# A Two-Helix Binder on Pyridoxamine 5'-Phosphate Oxidase: A Case Study in Interface Design

The surface considered here is largely helical. It offers a binder a mixture of greasy patches and basic side chains, so a good partner must supply both nonpolar packing and well-placed negative charge. The target is pyridoxamine 5'-phosphate oxidase, an enzyme that helps make the active form of vitamin B6; the chain shown may be a single domain of it.

Target sequence: MNDDELKTVRDIMTDVRVAMLTSTGEDGTLRSRPLTTQDVEFDGEAWFFVSRDADVAKEVAARPDVNVAYSGSSSWLSLAGRAEIVVDRERKRKYWNNFVEAWFPDGKEDDSVVLLKVSGTSAEYWAGAGRVAALVDMAKARLTGTRPSDAGDSNTVEL

The binder is a 73-residue minibinder whose two long helices lay side by side on that surface.

Starting binder sequence: SNEFDRVIAELAEMSRDYQEAIDYLEGELKNGNYSKKQKALGKQIIAEYKDEKRQIDEQYELNKRIKAKVEAQ

Co-folded model of the target and the binder:
């Protein structure tokens, strides 16, 4: 992954405060739930707080392949990876912030709250078009009587 | 970081994007080889984009004011 691709991935992750993590249940059903993003610069691993007792914690322990979807207003990221439950009090304190506190009001010393680490294997994103290109293309189509071009392409990067 | 912060940031991004598109199109009409009819239509499109940006900016300011009131409680 080059520096521009990594920056794009990081920008999307920073702009999206809640991501959807998809895991596989015991019956093979894919289930998704919202997880809060962390103010931790992405370096191949993404970190989330979850309840130790939540279904997602059991599902990823048994079936670690997951997807994390980040959906912004004009950018999207699909992160494929492997999930692991991490019990680490020091890291929990380090990553804890006011946004996390709203989801887990008993605070960073609440032993029922653990970390979920996603080690990314690949990422696909759609961030090339943006709103500016779409607006310009639509205007040019009206001026010339031509069909607007597609504004964005996906990129897949190995992590 | 809350619902207001997210909405405010999105509105600011939309406003910057509209302004960038407006600036680009104004440059195209000034420097391009467009017919008189195309220039008139282009100015109309730019006016439409300016009006949309104005509405976005109004929502931005409204959300900032609401956030300030909520956080003062």
């Amino acid at each position: 992954m080059n520096d521009d691709e990594l920056k794009t991935v990081r920008d999307i992750m920073t702009d999206v405060r809640v991501a959807m993590l998809t895991s596989t249940g015991e019956d093979g059903t894919l289930r998704s739930r919202p997880l809060t993003t962390q103010d931790v610069e992405f370096d191949g691993e993404a970190w989330f707080f979850v309840s130790r007792d939540a279904d997602v914690a059991k599902e990823v322990a048994a079936r670690p392949d997951v997807n994390v979807a980040y959906s912004g207003s004009s950018s999207w990221l699909s992160l494929a990876g492997r999930a692991e439950i991490v019990v680490d009090r020091e890291r929990k304190r380090k990553y804890w912030n006011n946004f996390v506190e709203a989801w887990f009001p008993d605070g960073k010393e609440d032993d029922s709250v653990v970390l979920l680490k996603v080690s990314g294997t690949s990422a696909e994103y759609w961030a090339g078009a943006g709103r500016v290109a779409a607006l310009v293309d639509m205007a040019k189509a009206r001026l010339t009587g031509t069909r607007p071009s597609d504004a964005g392409d996906s990129n897949t990067v190995e992590l | 970081s809350n619902e207001f912060d997210r909405v405010i940031a999105e509105l600011a991004e939309m406003s910057r994007d509209y302004q960038e598109a407006i600036d680009y199109l104004e440059g195209e009409l000034k420097n391009g080889n467009y017919s008189k009819k195309q220039k008139a239509l282009g100015k109309q499109i730019i006016a439409e984009y300016k009006d949309e940006k104005r509405q976005i900016d109004e929502q931005y300011e409204l959300n900032k004011r609401i956030k300030a009131k909520v956080e003062a409680q």

In the starting model, binder helix 1 ran along target residues R131, V132, L135, V136, A139 and K140. Its D17 formed a salt bridge with R131, and its Y24 packed on V136 and hydrogen-bonded to K140. Binder helix 2 covered A139, R142 and L143, with E48 paired to R142. All structures and all effects on binding described below were computed by a structure prediction model, not measured. Each variant was compared with the parent sequence, meaning the best-ranked binder up to that point.

## 1. Y18V and I45V

This variant carried two mutations, Y18→V in helix 1 and I45→V in helix 2. In the parent sequence, Y18 packed on the target's L135, while I45 packed on A139, R142 and L143.

The variant was predicted to bind the target less tightly than the parent sequence, which was kept. The model did not place it with confidence, so no new contacts can be described. Both mutations shortened side chains that had filled space against the target, and lost packing is a plausible reason, though the two cannot be separated.

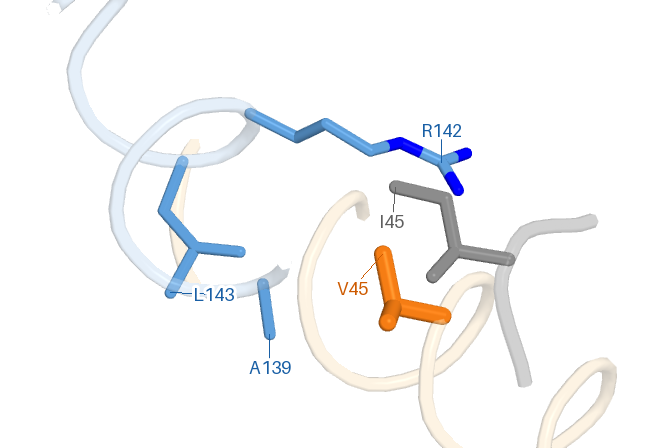
Binder mutation I45→V near target residues A139, R142 and L143, with the old side chain in gray, the new one in orange and the target in blue. Throughout, dashed lines are the polar contacts of just the one model drawn; the description keeps to bonds found in a majority of the models.

## 2. S1I and G42Y

Here S1→I altered the binder's first residue and G42→Y placed a large aromatic ring on helix 2. S1 had made no lasting contact with the target, and G42 only grazed L143.

Together the substitutions were predicted to reduce affinity for the target, and the parent sequence stood. The binding pose was again uncertain, leaving no contacts to explain the result. The bulk of tyrosine, where glycine had sat close to the target, may have been hard to accommodate.

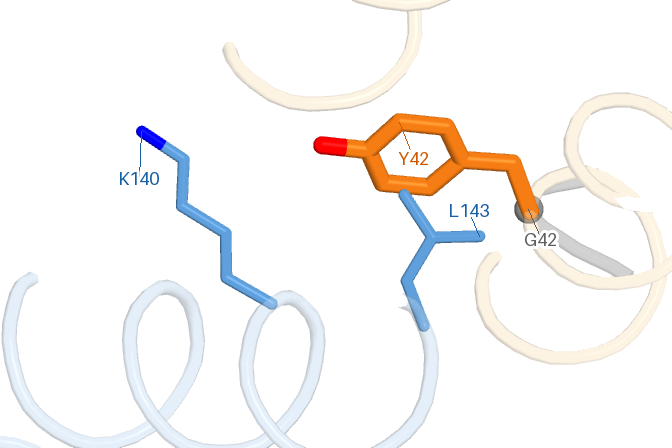
Binder mutation G42→Y near target residues K140 and L143.

## 3. Y24L and L41I

Y24→L removed an aromatic ring and a hydroxyl from helix 1; L41→I exchanged one branched aliphatic side chain for another in helix 2. Y24 had packed on the target's V136 and K140 and hydrogen-bonded to K140. L41 had packed on L143.

The model predicted that this pair would leave the interface with the target about as strong as before. Neither mutation was carried forward. L24 still packed on V136 but no longer touched K140, while I41 kept its contact with L143. Elsewhere, the binder's E28 gained a salt bridge with K140, which may have offset the lost hydrogen bond.

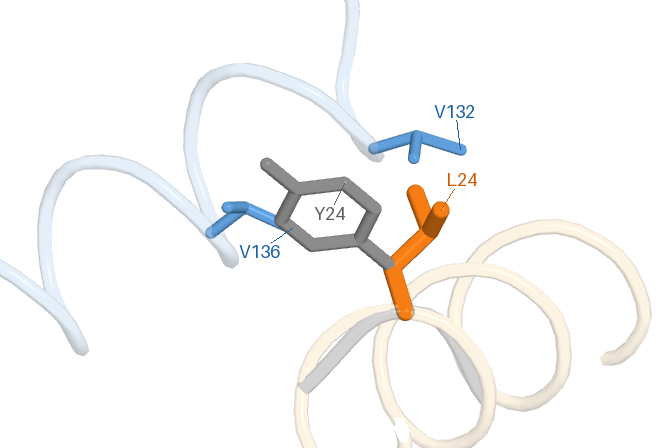
Binder mutation Y24→L near target residues V132 and V136, with the parent binder laid onto the new pose.

## 4. D17I and Q44A

D17→I replaced an acid in helix 1 with a nonpolar side chain, and Q44→A trimmed helix 2. D17 had packed on the target's R131 and V132 and held a salt bridge with R131. Q44 had come only marginally close to R142.

This variant was predicted to bind less tightly than the parent sequence, which remained in place. Its pose was not confidently modelled. Isoleucine cannot pair with an arginine's charge, so loss of the salt bridge is a reasonable inference, although Q44→A was present too.

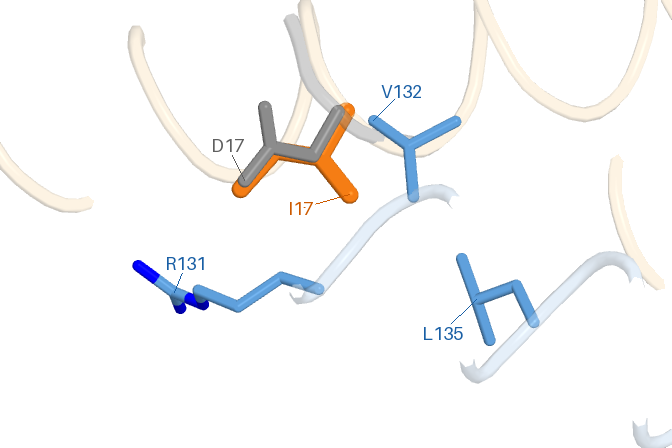
Binder mutation D17→I near target residues R131, V132 and L135.

## 5. E10N

This variant had one mutation, E10→N, which replaced an acid in helix 1 with a neutral amide. In the pose of the time, E10 had no lasting contact with the target.

The substitution was predicted to be neutral with respect to affinity, and the parent sequence was retained. N10 made no lasting contact either. A side chain that does not touch the target has little direct influence on binding, which fits the result for this pose.

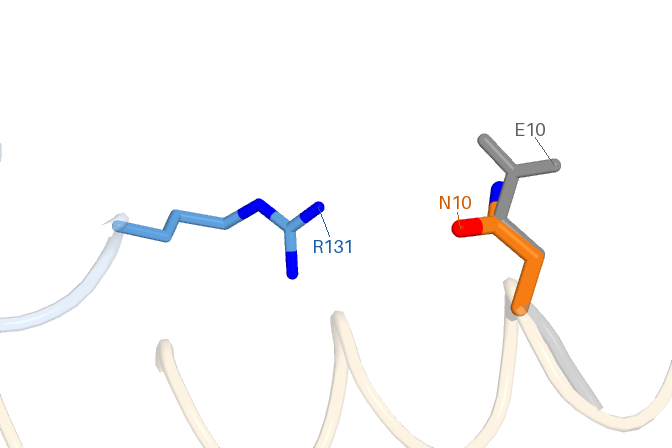
Binder mutation E10→N near target residue R131, with the parent binder laid onto the new pose.

## 6. L11Y and L62M

L11→Y introduced an aromatic side chain into helix 1, and L62→M placed a flexible, nonpolar one in helix 2. Neither leucine had made steady contact with the target.

The model predicted a stronger interface with the target. Both mutations were carried forward, giving a new parent sequence. The binder shifted on the surface: Y11 now packed on V18 and P34, and M62 on W103. The binder's E3 and F4 also reached F99, and F4 touched A102. The added nonpolar contact probably helped, but the contributions of the two mutations and the shift cannot be told apart.

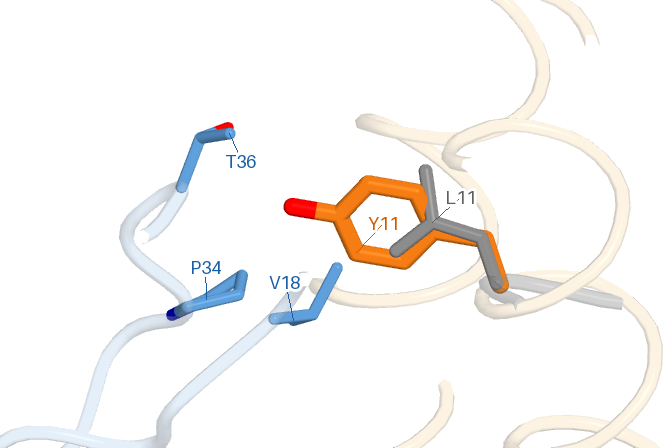
Binder mutation L11→Y near target residues V18, P34 and T36, with the parent binder laid onto the new pose.

## 7. E13Y and E28Q

Both mutations removed a negative charge from helix 1: E13→Y put an aromatic ring in its place, and E28→Q a neutral amide. E13 had lain at the edge of contact with the target's S73 and R131, while E28 had packed on K140.

The variant was predicted to bind the target less tightly than the parent sequence, which was kept. Y13 made only slight contact with R131, and Q28 lost its hold on K140. The pose moved as well, and F4 gave up F99 and A102. Removing acids that faced basic residues is a likely contributor.

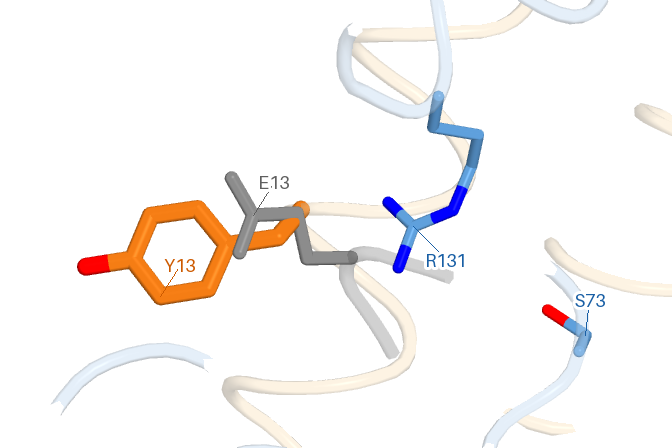
Binder mutation E13→Y near target residues S73 and R131.

## 8. E52N

The single mutation E52→N exchanged an acid in helix 2 for a neutral amide. E52 had packed on the target's M20.

The substitution was predicted to enhance affinity for the target, so N52 entered the parent sequence. N52 still packed on M20, and the contacts themselves therefore do not explain the gain. One inference is that a neutral side chain pays less than a charged one to sit against nonpolar methionine.

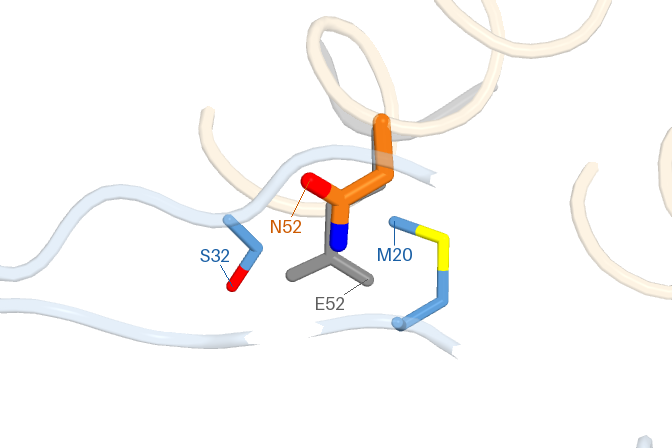
Binder mutation E52→N near target residues M20 and S32.

## 9. V7L and Y18I

V7→L lengthened an aliphatic side chain, and Y18→I replaced an aromatic one, both in helix 1. V7 had packed on the target's F99. Y18, in the shifted pose, had packed on R131 and L135.

The model predicted a much weaker interface with the target, and neither mutation was kept. L7 held F99 and added T36, but I18 lost R131 and only skimmed L135. Binder residues E10, Y11 and M14 also lost contacts, with R17, P34 and M20 respectively. The larger leucine may have disturbed the fit of helix 1, while isoleucine offered less surface than tyrosine; the pair does not show which mattered more.

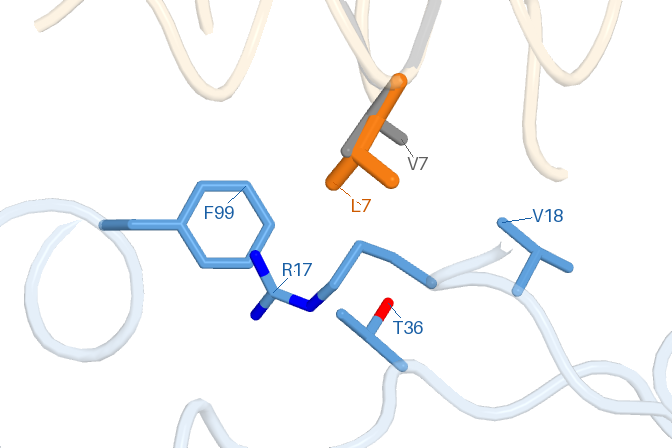
Binder mutation V7→L near target residues R17, V18, T36 and F99.

## 10. E3Q and Y18I

E3→Q neutralized an acid near the start of helix 1, and it was combined with Y18→I. E3 had packed on the target's F99 and formed a salt bridge with R17. Y18 had packed on R131 and L135.

This variant was expected to bind less tightly than the parent sequence, which was retained. Q3 still packed on F99 but had no salt bridge to R17, and I18 kept L135 but not R131. Glutamine carries no charge to pair with arginine, so both positions may have contributed to the loss.

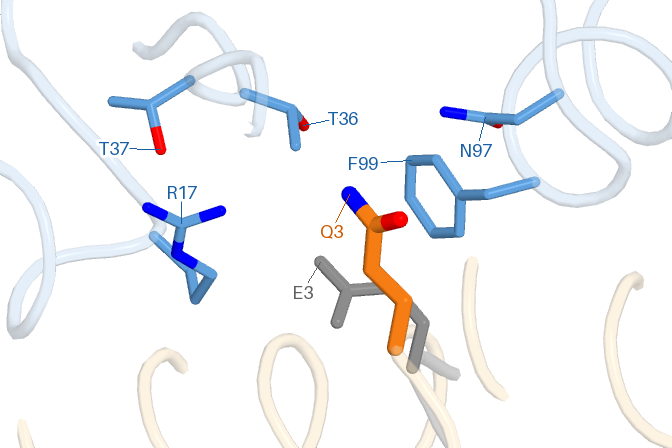
Binder mutation E3→Q near target residues R17, T36, T37, N97 and F99.

## 11. Q59M and I66L

Both mutations lay in helix 2. Q59→M replaced a polar side chain with a nonpolar one, and I66→L changed the shape of an aliphatic one. Q59 had brushed against the target's P34 and W103; I66 had packed on A102 and W103.

The substitutions together were predicted to enhance affinity for the target, and both joined the parent sequence. M59 now packed firmly on P34 and W103, whereas L66 touched the same residues as before. Methionine's nonpolar character suits proline and tryptophan, a plausible source of the gain, though the mutations were not tested apart.

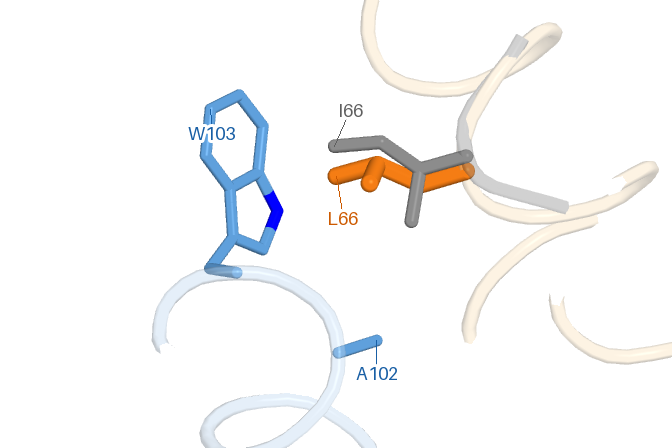
Binder mutation I66→L near target residues A102 and W103.

## 12. N52E

This variant restored the acid at position 52 of helix 2 through N52→E. N52 had packed on the target's M20.

The model predicted a much weaker interface with the target, and N52 stayed. E52 packed on both M20 and S32, yet M59 lost its contact with P34. A charge beside nonpolar M20 is again a likely burden, and here neighboring packing suffered as well.

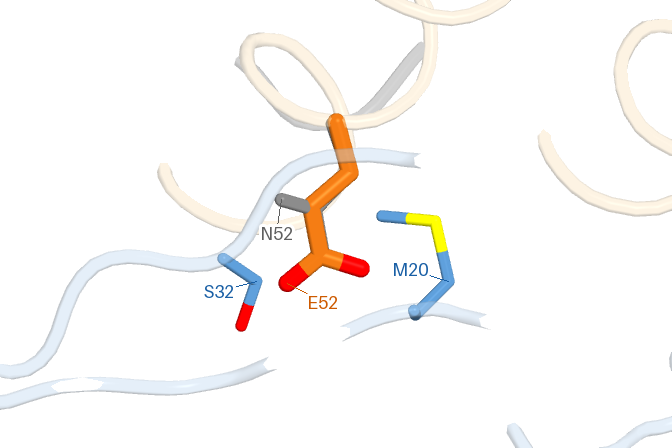
Binder mutation N52→E near target residues M20 and S32.

## 13. Y11L and D17Y

Y11→L removed an aromatic ring from helix 1, and D17→Y exchanged an acid for one. Y11 had packed on the target's V18 and P34. D17 had packed on R131 and V132 and formed the salt bridge with R131.

The variant was predicted to bind less tightly than the parent sequence, which was kept. L11 held V18 but not P34. Y17 gained a hydrogen bond to S71 and packed on R131 and L135, but binder residues M14 and Y18 both lost R131. Tyrosine could touch the arginine without balancing its charge, which may explain part of the decline.

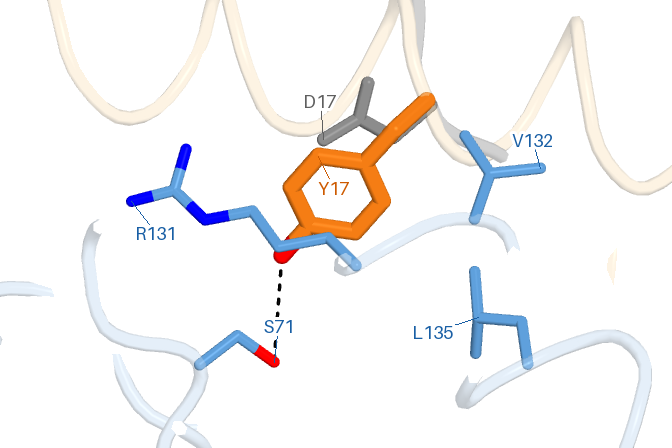
Binder mutation D17→Y near target residues S71, R131, V132 and L135.

## 14. E10H and A12K

E10→H and A12→K both made helix 1 less acidic. In the parent pose, E10 packed on the target's V16, R17 and V18, and its side chain hydrogen-bonded to the backbone of R17 and V18. A12 had no lasting contact.

The substitutions were predicted to reduce affinity for the target by a large margin, and neither was carried forward. H10 still packed on V16 and V18 but lost R17 and both hydrogen bonds, while K12 made no lasting contact. Loss of the acid beside R17 is a likely cause, with any share from lysine unresolved.

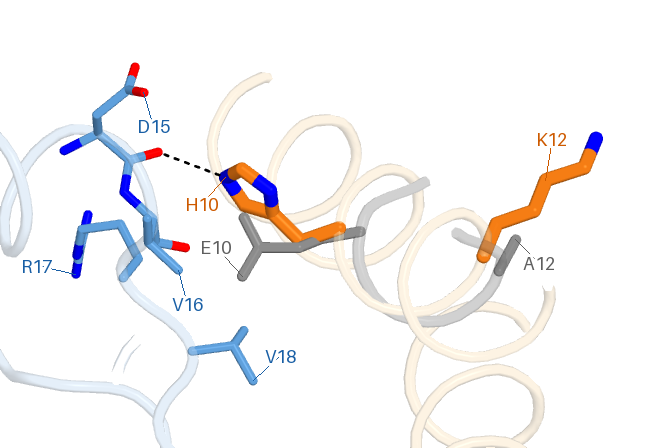
Binder mutations E10→H and A12→K near target residues D15, V16, R17 and V18.

## 15. V7W and E10L

V7→W put a very large aromatic side chain in helix 1, and E10→L replaced an acid with an aliphatic one. V7 had packed on the target's F99, and E10 had made the contacts with V16, R17 and V18 just described.

The model predicted a much weaker interface with the target, leaving the parent sequence unchanged. W7 made no lasting contact and L10 only a faint one with R131. F4 lost F99 and A102, and Y11 lost V18. Tryptophan was perhaps too large for the space valine had filled, and leucine could not replace glutamate's polar interactions.

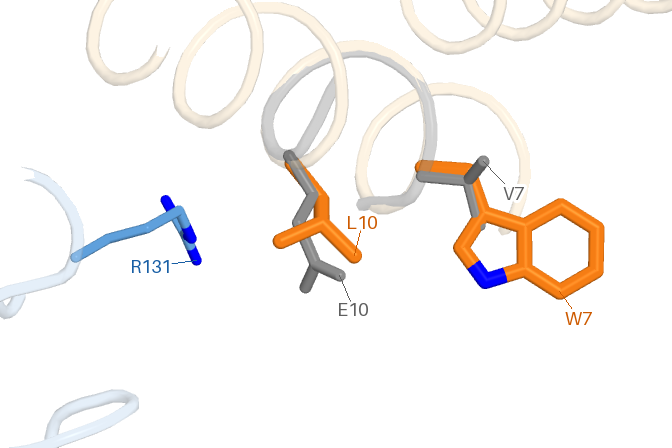
Binder mutations V7→W and E10→L near target residue R131, with the parent binder laid onto the new pose.

## 16. D17E

The single mutation D17→E kept the negative charge in helix 1 but lengthened the side chain. D17 had packed on the target's R131 and V132, with a salt bridge to R131.

This variant was predicted to bind less tightly than the parent sequence, so D17 remained. E17 preserved all of those contacts, including the salt bridge, but the binder's Y18 no longer packed on R131. The longer acid may have crowded out that neighboring contact.

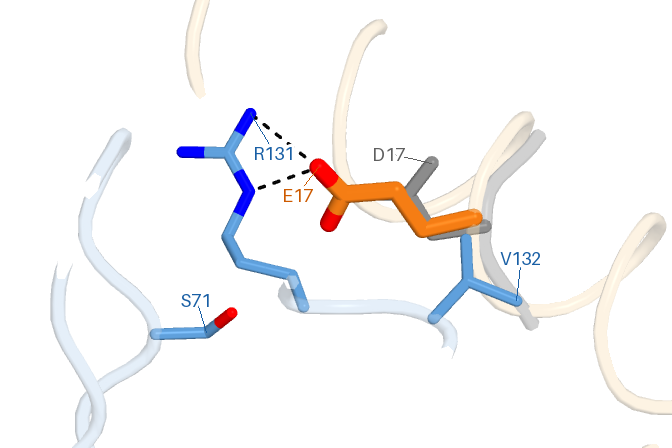
Binder mutation D17→E near target residues S71, R131 and V132.

## The final binder and what this target wants

The best-ranked binder was the parent sequence left standing after these variants. It differed from the starting binder by L11→Y, E52→N, Q59→M, L62→M and I66→L, and was predicted to bind far more tightly.

Final binder sequence: SNEFDRVIAEYAEMSRDYQEAIDYLEGELKNGNYSKKQKALGKQIIAEYKDNKRQIDEMYEMNKRLKAKVEAQ

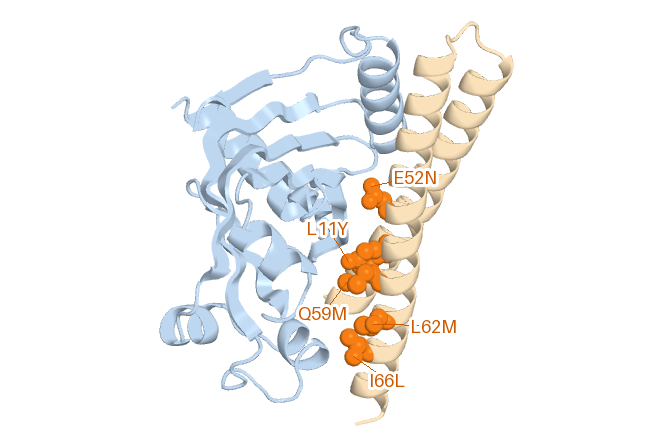
The whole final complex, with the target in pale blue, the binder in pale orange and the side chains that differ from the starting binder shown as orange spheres.

The predictions favored matching acids to the target's basic residues. Position 17 called for aspartate opposite R131: even glutamate, tested alone, was predicted to be worse, so length mattered as well as charge. Glutamate at position 3 suited R17, and glutamate at position 10 suited the R17–V18 backbone, although the evidence at both came from paired mutations. Asparagine at position 10 was neutral only in the earlier pose, where that residue touched nothing.

Charge was not welcome everywhere. Beside M20, position 52 favored neutral asparagine over glutamate, the clearest lesson here because the exchange was tested alone in both directions.

Nonpolar side chains appeared to suit the region around P34, A102 and W103, with methionine at positions 59 and 62 and leucine at 66. Tyrosine was favored at position 11, against V18 and P34, and at position 18, against R131 and L135, but never in isolation. Position 24 seemed more tolerant, since leucine there, paired with a change at 41, was predicted to be neutral.

The predictions advise against enlarging valine at position 7, removing acids that face R17 or R131, and placing a charge against M20. They also show that keeping a contact is not enough: a replacement must leave its neighbors' contacts in place too.